Designing a binder for a Pedobacter DUF6266 family protein

The target is a DUF6266 family protein from unclassified Pedobacter, possibly one domain of a longer chain.

Target sequence: MNILLSKWTIYSKALVSKGELPPAVAPSISVLPNGVEFTWQMPQDMDYRYRNNRAMLLLYFPQGVDASGVPHAVWELSGARRSDGLDFIALDTNEQGKSFEAYISFISDDRFNVSDSMWVTTE

Starting binder, the first template: RSLIESLREYPDSAGAFVVFVLFDIAEEDGIPISALFSPEDIAAIREYAEKVPPEIRAEILERLAYLESR

Predicted starting complex, target first:
């Protein structure tokens, strides 16, 4: 449910990649002291061919990570497998504790197909 | 890792993920593209666009032109 509030609606409508692979199912994040943990589900009715898709993660810091306030982003483009249901992106000291928006997508092993990206909220 | 390094390491659909995330953010937040991308980043995006399939290239260039026009 990533489309209801004005801020969430704006960020949830930021479709960041388009593709034919299934998007993340029920994605969620947890903020840890040194990074961000992503979790998602692998439904039993999802085609087993998608199990090996690799997660792609992005964190966007709209207020930046230093006094300049210049927007900042970090990403991982070859993460955990969809079947793992979990991944982690480490944050540098200047990124820790800063406000961010999170996105997840998947990519096939041959790297030609991706999923639609999903904006991810804390739960 | 810089955008330049990522686009050179992943000359495939993974690079598009980063580019389109940031394009969508710039459009939705109404911020100027220069706030997210240096001139060097823009050049890297154009170089990357020449290496991807025509559909992805066309979308990258069209959206870049739109964002630059604002």
């Amino acid at each position: 449910m990533n489309i209801l509030l004005s801020k969430w609606t704006i960020y949830s409508k930021a479709l960041v990649s388009k593709g034919e692979l299934p998007p993340a199912v029920a994605p969620s994040i947890s903020v840890l002291p040194n990074g961000v943990e992503f979790t998602w589900q692998m439904p039993q009715d999802m085609d087993y061919r998608y199990r090996n898709n690799r997660a792609m993660l992005l964190l966007y810091f709209p207020q930046g990570v230093d006094a300049s306030g210049v927007p900042h982003a970090v990403w991982e483009l070859s993460g955990a497998r969809r079947s793992d249901g979990l991944d982690f992106i480490a944050l540098d000291t200047n990124e820790q504790g800063k406000s961010f928006e999170a996105y997840i997508s998947f990519i096939s092993d041959d790297r030609f197909n991706v999923s639609d990206s999903m904006w991810v909220t804390t739960e | 890792r810089s955008l330049i390094e990522s686009l050179r390491e992943y000359p495939d659909s993974a690079g598009a993920f980063v580019v389109f995330v940031l394009f969508d953010i710039a459009e939705e937040d109404g911020i100027p593209i220069s706030a997210l991308f240096s001139p060097e980043d823009i050049a890297a995006i154009r170089e990357y666009a020449e290496k991807v399939p025509p559909e992805i290239r066309a979308e990258i260039l069209e959206r870049l032109a739109y964002l630059e026009s604002r």

Structures and outcomes here are all computed: each statement about binding comes from a structure prediction model, and none from a laboratory test.

Problem: Evaluate how I31→F, an edit in the loop after the binder's helix 2, affects the starting design, which serves as the first template.

Solution: It probably underperforms the template. I31 rests against the target's P71, a loop residue. For F31 the model settles on no reliable placement, so its new contacts are unknown. The larger aromatic ring may simply be harder to fit beside P71. I31 stays.

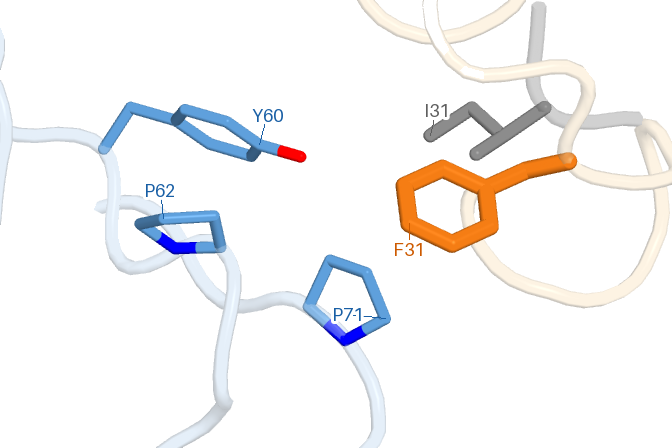
The edit I31→F, with the old side chain in gray, the new one in orange and target residues Y60, P62 and P71 in blue. In every panel, a dashed line is a polar contact in that particular model; only those that persist from model to model count as bonds in the text.

Problem: Four edits now arrive together: L3→R in helix 1, Y10→F in the loop before helix 2, I25→F in helix 2 and I31→M in the loop after it. We would like to know whether this variant should be considered a downgrade from the template.

Solution: Yes, a downgrade, by prediction. In the template, L3 packs against the target's W75, Y10 touches L77, S78 and R111, I25 sits between Y60 and Y103, and I31 meets P71. The variant's pose is too uncertain to show what replaces these contacts. A charged arginine in place of greasy L3 is one plausible cost, but four edits made at once cannot be told apart. The template is unchanged.

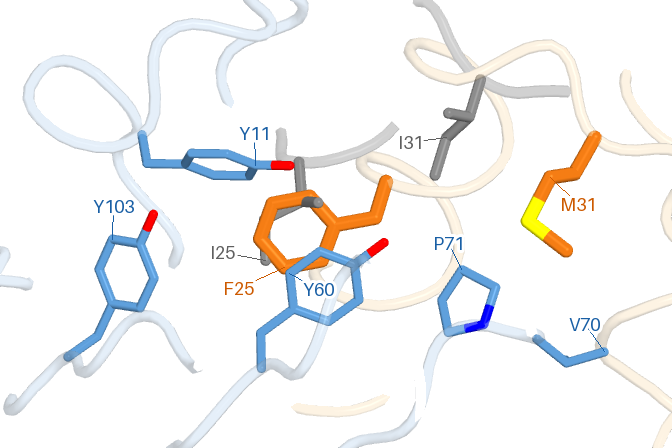
The edits I25→F and I31→M beside target residues Y11, Y60, V70, P71 and Y103.

Problem: Would the V21→F variant, edited in helix 2, bind the target less well than the template?

Solution: Yes, less well, according to the model. V21 is a compact side chain packed against L58 and Y103 on the target's strands. Phenylalanine is also greasy but much bulkier, so size is the likelier difficulty. The variant's pose is not trustworthy enough to confirm that, and V21 remains.

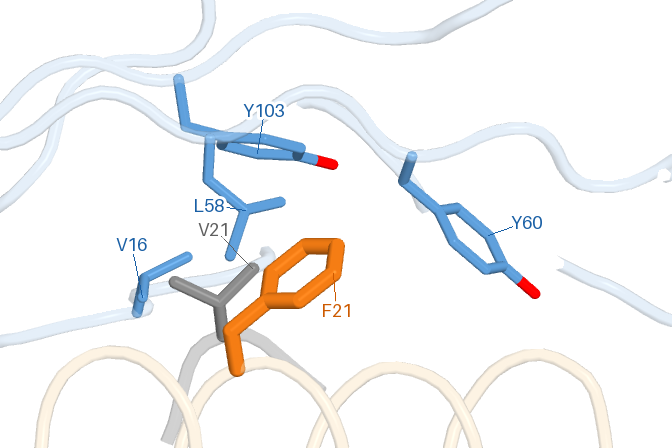
The edit V21→F near target residues V16, L58, Y60 and Y103.

Problem: Thinking about F20→L, also in helix 2. Is it worth making?

Solution: Probably, yes: a gain in binding is predicted. F20 packs against the target's V16, while L20 only grazes it. The gain therefore comes with less contact at this position, and the listed contacts do not explain it. L20 is carried forward into the template.

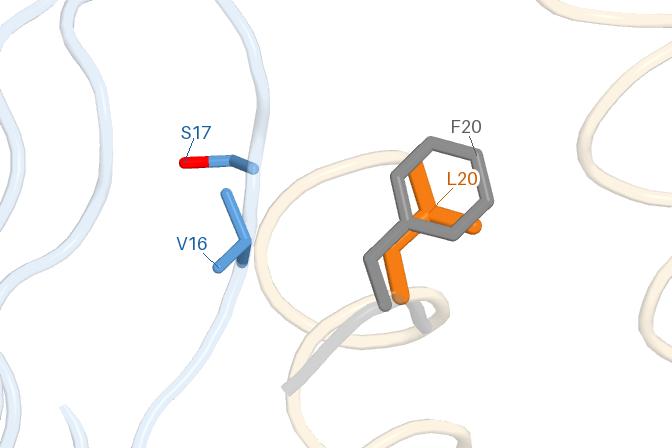
The edit F20→L beside target residues V16 and S17.

Problem: Is the L22→K variant, again in helix 2, going to bind the target worse?

Solution: Yes, much worse, the model predicts. L22 packs against the target's L58, one greasy side chain on another. Lysine brings a positive charge to that spot, which probably suits it poorly. No dependable placement of K22 emerges, so the template keeps L22.

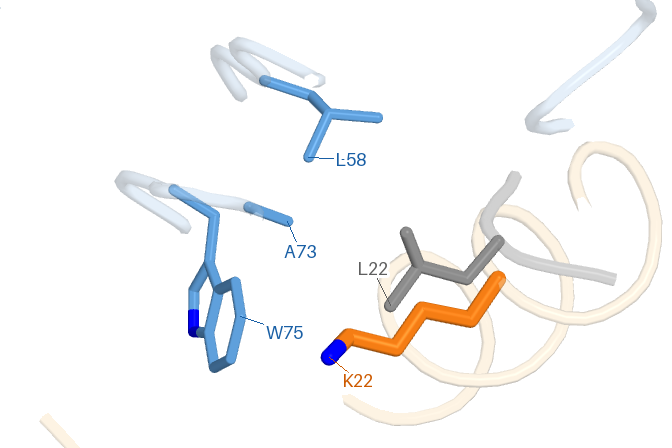
The edit L22→K near target residues L58, A73 and W75.

Problem: Evaluate how S2→N, L3→M, S6→T and D24→N, made together, affect the binder compared with the template. The first three lie at or near helix 1, the last in helix 2.

Solution: The variant probably outperforms the template. M3 still packs on W75, and T6 keeps both the hydrogen bond and the packing that S6 has with W75. N2, like S2, only brushes that tryptophan. D24 skims W8, L15 and V16, whereas N24 has no lasting contact with the target. Elsewhere, I31 settles against P71. The contacts do not show which edit helps, so the credit stays shared. All four join the template.

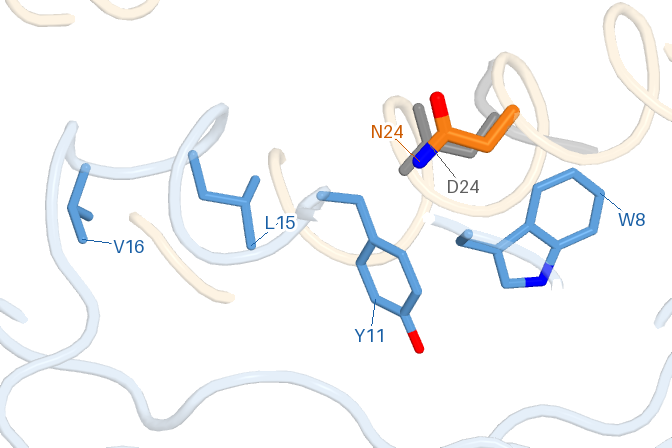
The edit D24→N beside target residues W8, Y11, L15 and V16.

Problem: We would like to know whether L22→H should be considered a downgrade from the template.

Solution: Yes, a large downgrade in predicted binding. L22 packs on L58 and A73, and H22 turns up against W75 instead. Nearby, V21 and I25 both lose their packing on Y103. S13 gains a hydrogen bond to the backbone of F112, but that does not rescue the variant. As with lysine here, a more polar side chain probably serves this greasy patch badly. L22 stays.

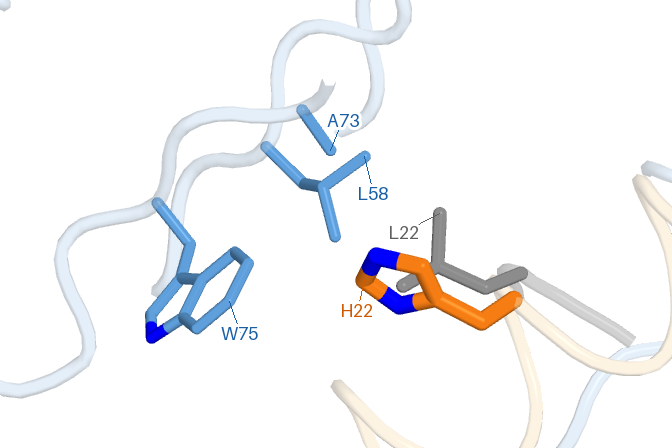
The edit L22→H near target residues L58, A73 and W75.

Problem: Would a variant with R1→H at the start of the chain, D12→E before helix 2, E28→K in helix 2 and I56→P in helix 4 bind the target less well than the template?

Solution: Yes, far less well, by prediction. R1 loses a salt bridge with the target's D92, and H1 merely brushes W75. E12 no longer holds R111, which D12 both packs on and pairs with by charge. K28 does gain a salt bridge with E101, but P56 drops I56's packing on V16. The whole pose shifts, and the binder's A14 leaves L77. Proline generally fits poorly inside a helix, so I56→P is a suspect, though not an isolated one. None of the four is kept.

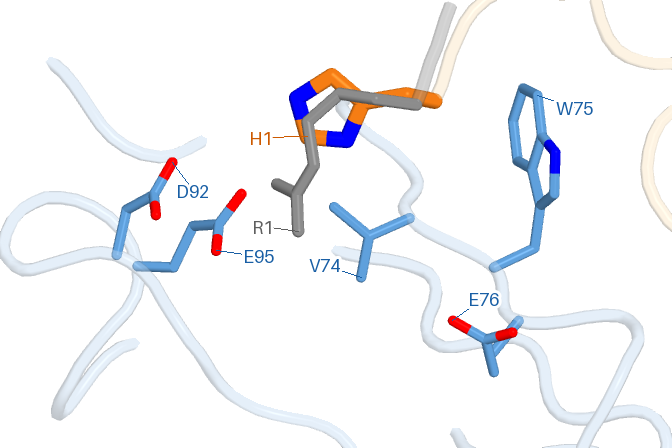
The edit R1→H near target residues V74, W75, E76, D92 and E95.

Problem: Thinking about L36→Y, in the loop after helix 2. Is it worth making?

Solution: Probably not; binding is predicted to fall. Yet Y36 keeps the packing on P71 and adds both packing and a hydrogen bond with Y60. The one recorded loss is I31's contact with P71. These contacts do not account for the result, a useful warning that an extra hydrogen bond is no guarantee. L36 remains in the template.

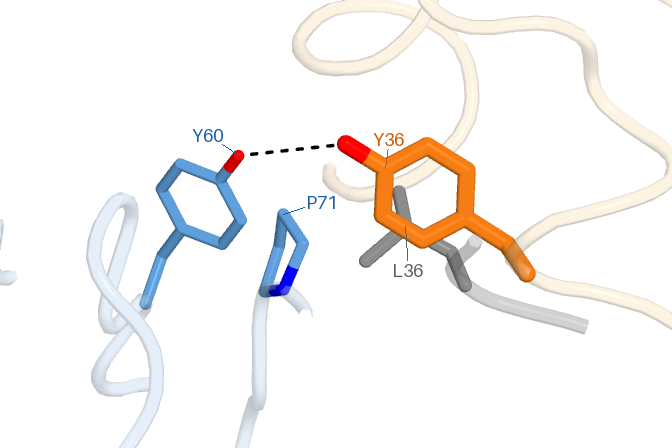
The edit L36→Y beside target residues Y60 and P71.

Problem: Is a variant with N2→R, D12→E, V18→A and E28→K going to bind the target worse? V18 and E28 are in helix 2, N2 and D12 in loops.

Solution: Yes, much worse, the model expects. V18 packs on W75 and L77, and D12 pairs with R111, while N2 and E28 contribute little in the template. The variant has no reliable pose to compare. Alanine is smaller than valine and offers less greasy surface, which may hurt, but the blame cannot be divided among the four. All are dropped.

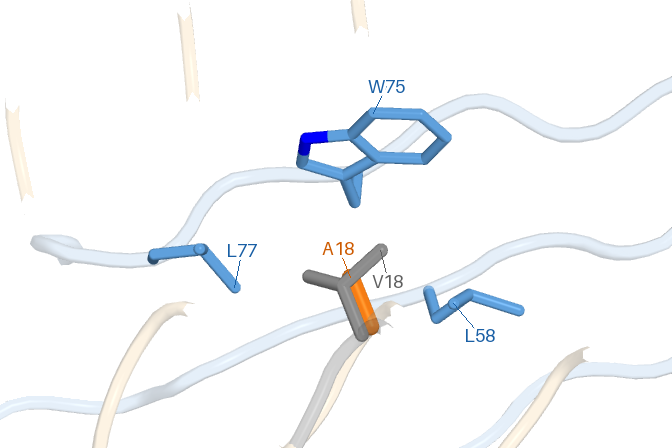
The edit V18→A near target residues L58, W75 and L77.

Problem: Evaluate how A16→L and L20→E in helix 2, D29→A near its end and A35→K in the following loop together affect the binder compared with the template.

Solution: The variant probably underperforms the template. L16 finds the target's L4, and E20 packs on L4 and W8 and hydrogen-bonds to W8, replacing L20's packing on the target's A14. A29 only skims V70 and P71, and K35 touches nothing steadily. The pose shifts: S13, V21 and I25 each gain a contact, but T6 loses its hydrogen bond to W75, F17 its packing on S105 and V18 its packing on L77. The new contacts may not repay those losses. The template stands.

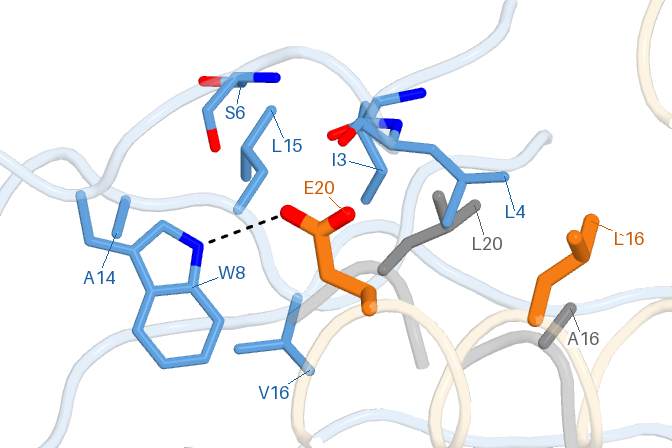
The edits L20→E and A16→L among target residues I3, L4, S6, W8, A14, L15 and V16.

Problem: We would like to know whether N24→E, in helix 2, should be considered a downgrade from the template.

Solution: No, essentially a lateral move in predicted binding. N24 has no steady contact with the target, while E24 packs on Y11. That addition brings no predicted gain, and the negative charge brings no clear penalty. Position 24 looks tolerant, and the template keeps N24.

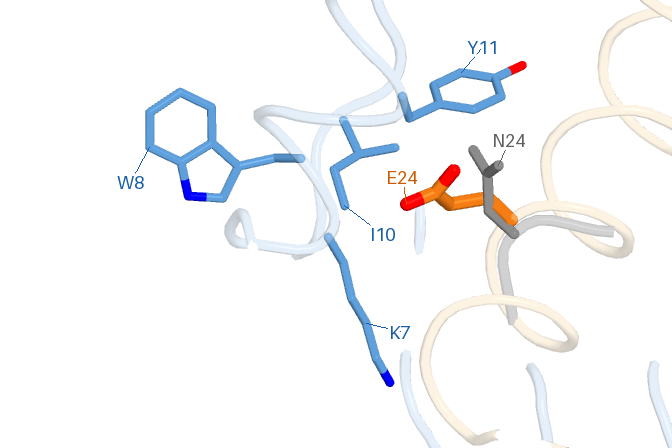
The edit N24→E near target residues K7, W8, I10 and Y11.

Problem: Would a variant with M3→K in helix 1, G15→D and E28→K in helix 2, and I56→L in helix 4 bind the target less well than the template?

Solution: Yes, far less well, by prediction. M3 packs on W75, G15 lightly touches L77, and I56 packs on V16. The model gives no trustworthy pose for the variant. Charge replacing the greasy M3 is a plausible part of the cost, but nothing here separates it from the other edits. The template does not change.

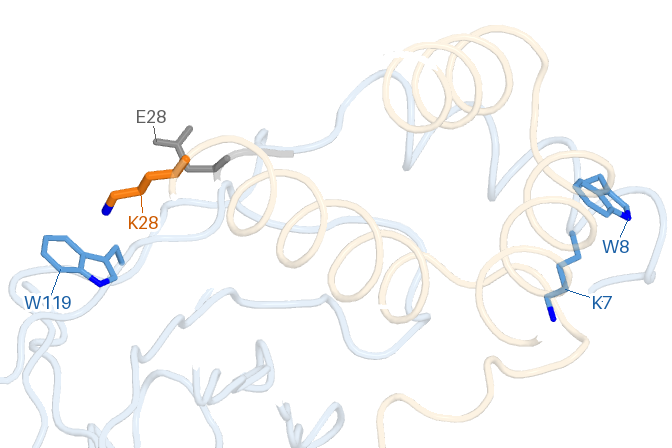
The edit E28→K beside target residues K7, W8 and W119.

Problem: Thinking about V21→F again, now on a template that carries L20 and the edits near helix 1. Is it worth making?

Solution: Probably not; binding is predicted to fall sharply. This time there is a pose to read. F21 keeps L58 and Y103 and adds W8 and V16, so it touches more of the target than V21 does. But the pose shifts, and I25 loses Y103 while L22 moves onto W75. The bulky ring probably displaces its neighbors to make room. V21 stays.

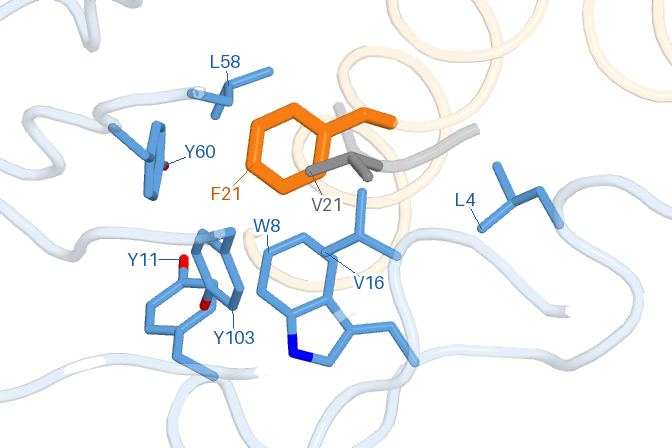
The edit V21→F among target residues L4, W8, Y11, V16, L58, Y60 and Y103.

Problem: Is the V18→D variant, in helix 2, going to bind the target worse?

Solution: Yes, much worse, the model predicts. V18 packs on W75 and L77. Aspartate puts a negative charge against that greasy pair, a likely mismatch. The variant's own pose is unreliable, so this rests on what V18 does in the template, where it remains.

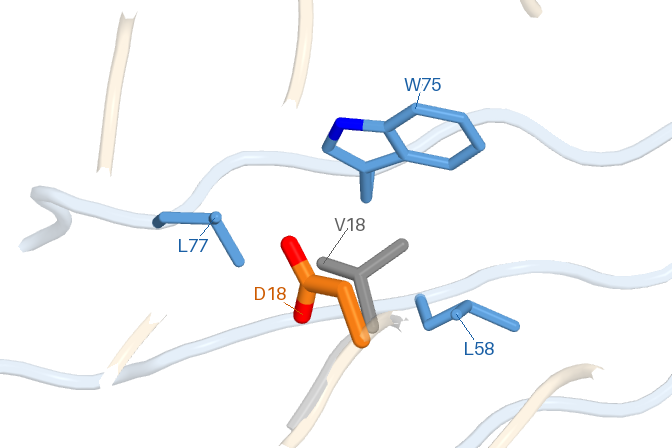
The edit V18→D, laid onto the earlier design's pose, near target residues L58, W75 and L77.

Problem: Evaluate how T6→H, in helix 1, affects the binder compared with the template.

Solution: It probably underperforms by a wide margin. T6 both packs on W75 and hydrogen-bonds to it; H6 loses both and packs on L77. S13 gains hydrogen bonds to R111 and F112 and packs on F112, while I31 leaves P71. The larger histidine probably cannot take threonine's place beside W75. T6 stays.

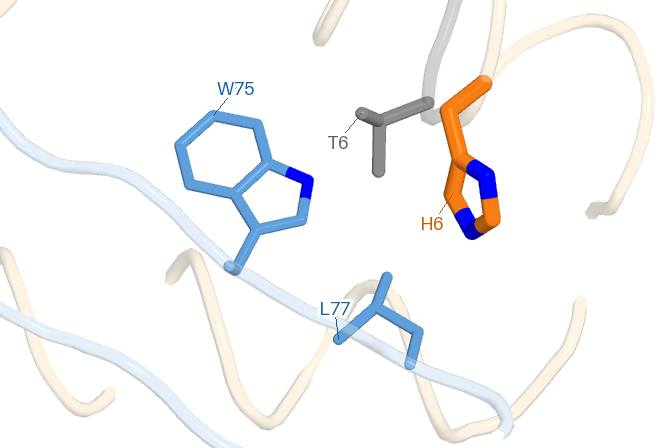
The edit T6→H beside target residues W75 and L77.

Problem: We would like to know whether S13→L, at the start of helix 2, should be considered a downgrade from the template.

Solution: No, an upgrade, by prediction. S13's side chain hydrogen-bonds to the backbone of R111. L13 gives that up and packs on F112, N113 and V114. R1 also gains packing on W75, while I31 loses P71. Greasy contact with this loop probably outweighs the lost hydrogen bond. L13 joins the template.

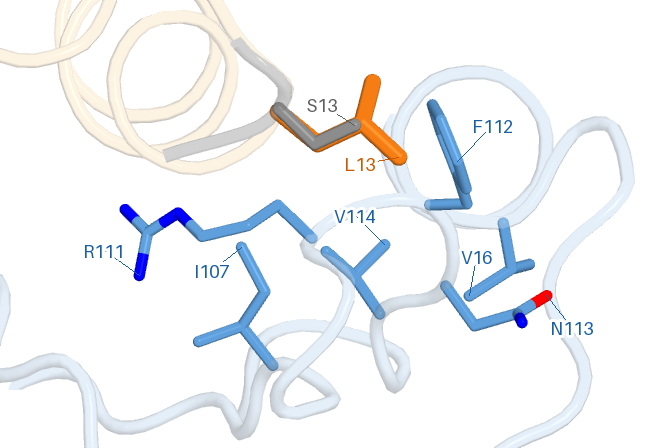
The edit S13→L among target residues V16, I107, R111, F112, N113 and V114.

The last template is the best design overall, predicted to bind far better than the start. It carries N2, M3, T6, L13, L20 and N24.

Final binder sequence: RNMIETLREYPDLAGAFVVLVLFNIAEEDGIPISALFSPEDIAAIREYAEKVPPEIRAEILERLAYLESR

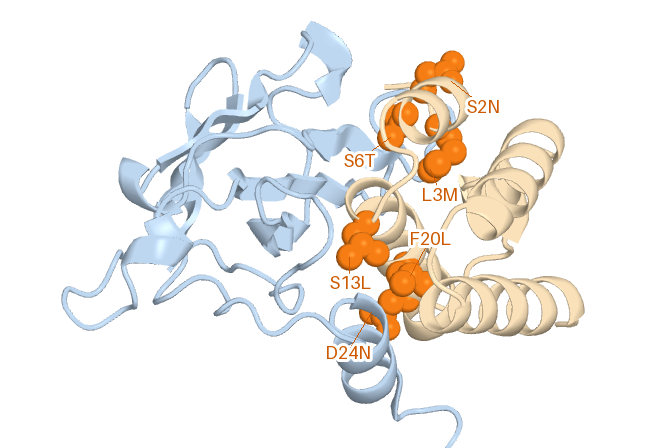
The whole final complex, with the target in pale blue, the binder in pale orange and the side chains that differ from the start as orange spheres.

What does this target want from a binder? The predictions favor a greasy helix 2 with compact side chains at its center. V18 faces W75 and L77, and aspartate there is predicted to be very costly. V21 faces L58 and Y103, and phenylalanine fails there twice. L22 covers L58, where neither lysine nor histidine is tolerated. At position 20, leucine is favored over phenylalanine, though the contacts do not say why.

Around W75, the predictions favor T6, which packs and hydrogen-bonds, over histidine. A greasy residue at position 3 also looks sensible, but every edit there came with others. At position 13, leucine against F112, N113 and V114 is favored over serine. D12 pairs with R111, and its swap to glutamate appears only in losing combinations, so keeping aspartate is cautious advice. In the loop after helix 2, the predictions favor I31 and L36 over aromatic replacements, while position 24 accepts either asparagine or glutamate.

Avoid charge on the greasy face of helix 2, and avoid bulk at V21. Be wary, too, of counting contacts: Y36 and F21 both gain some, and both are predicted to bind less well.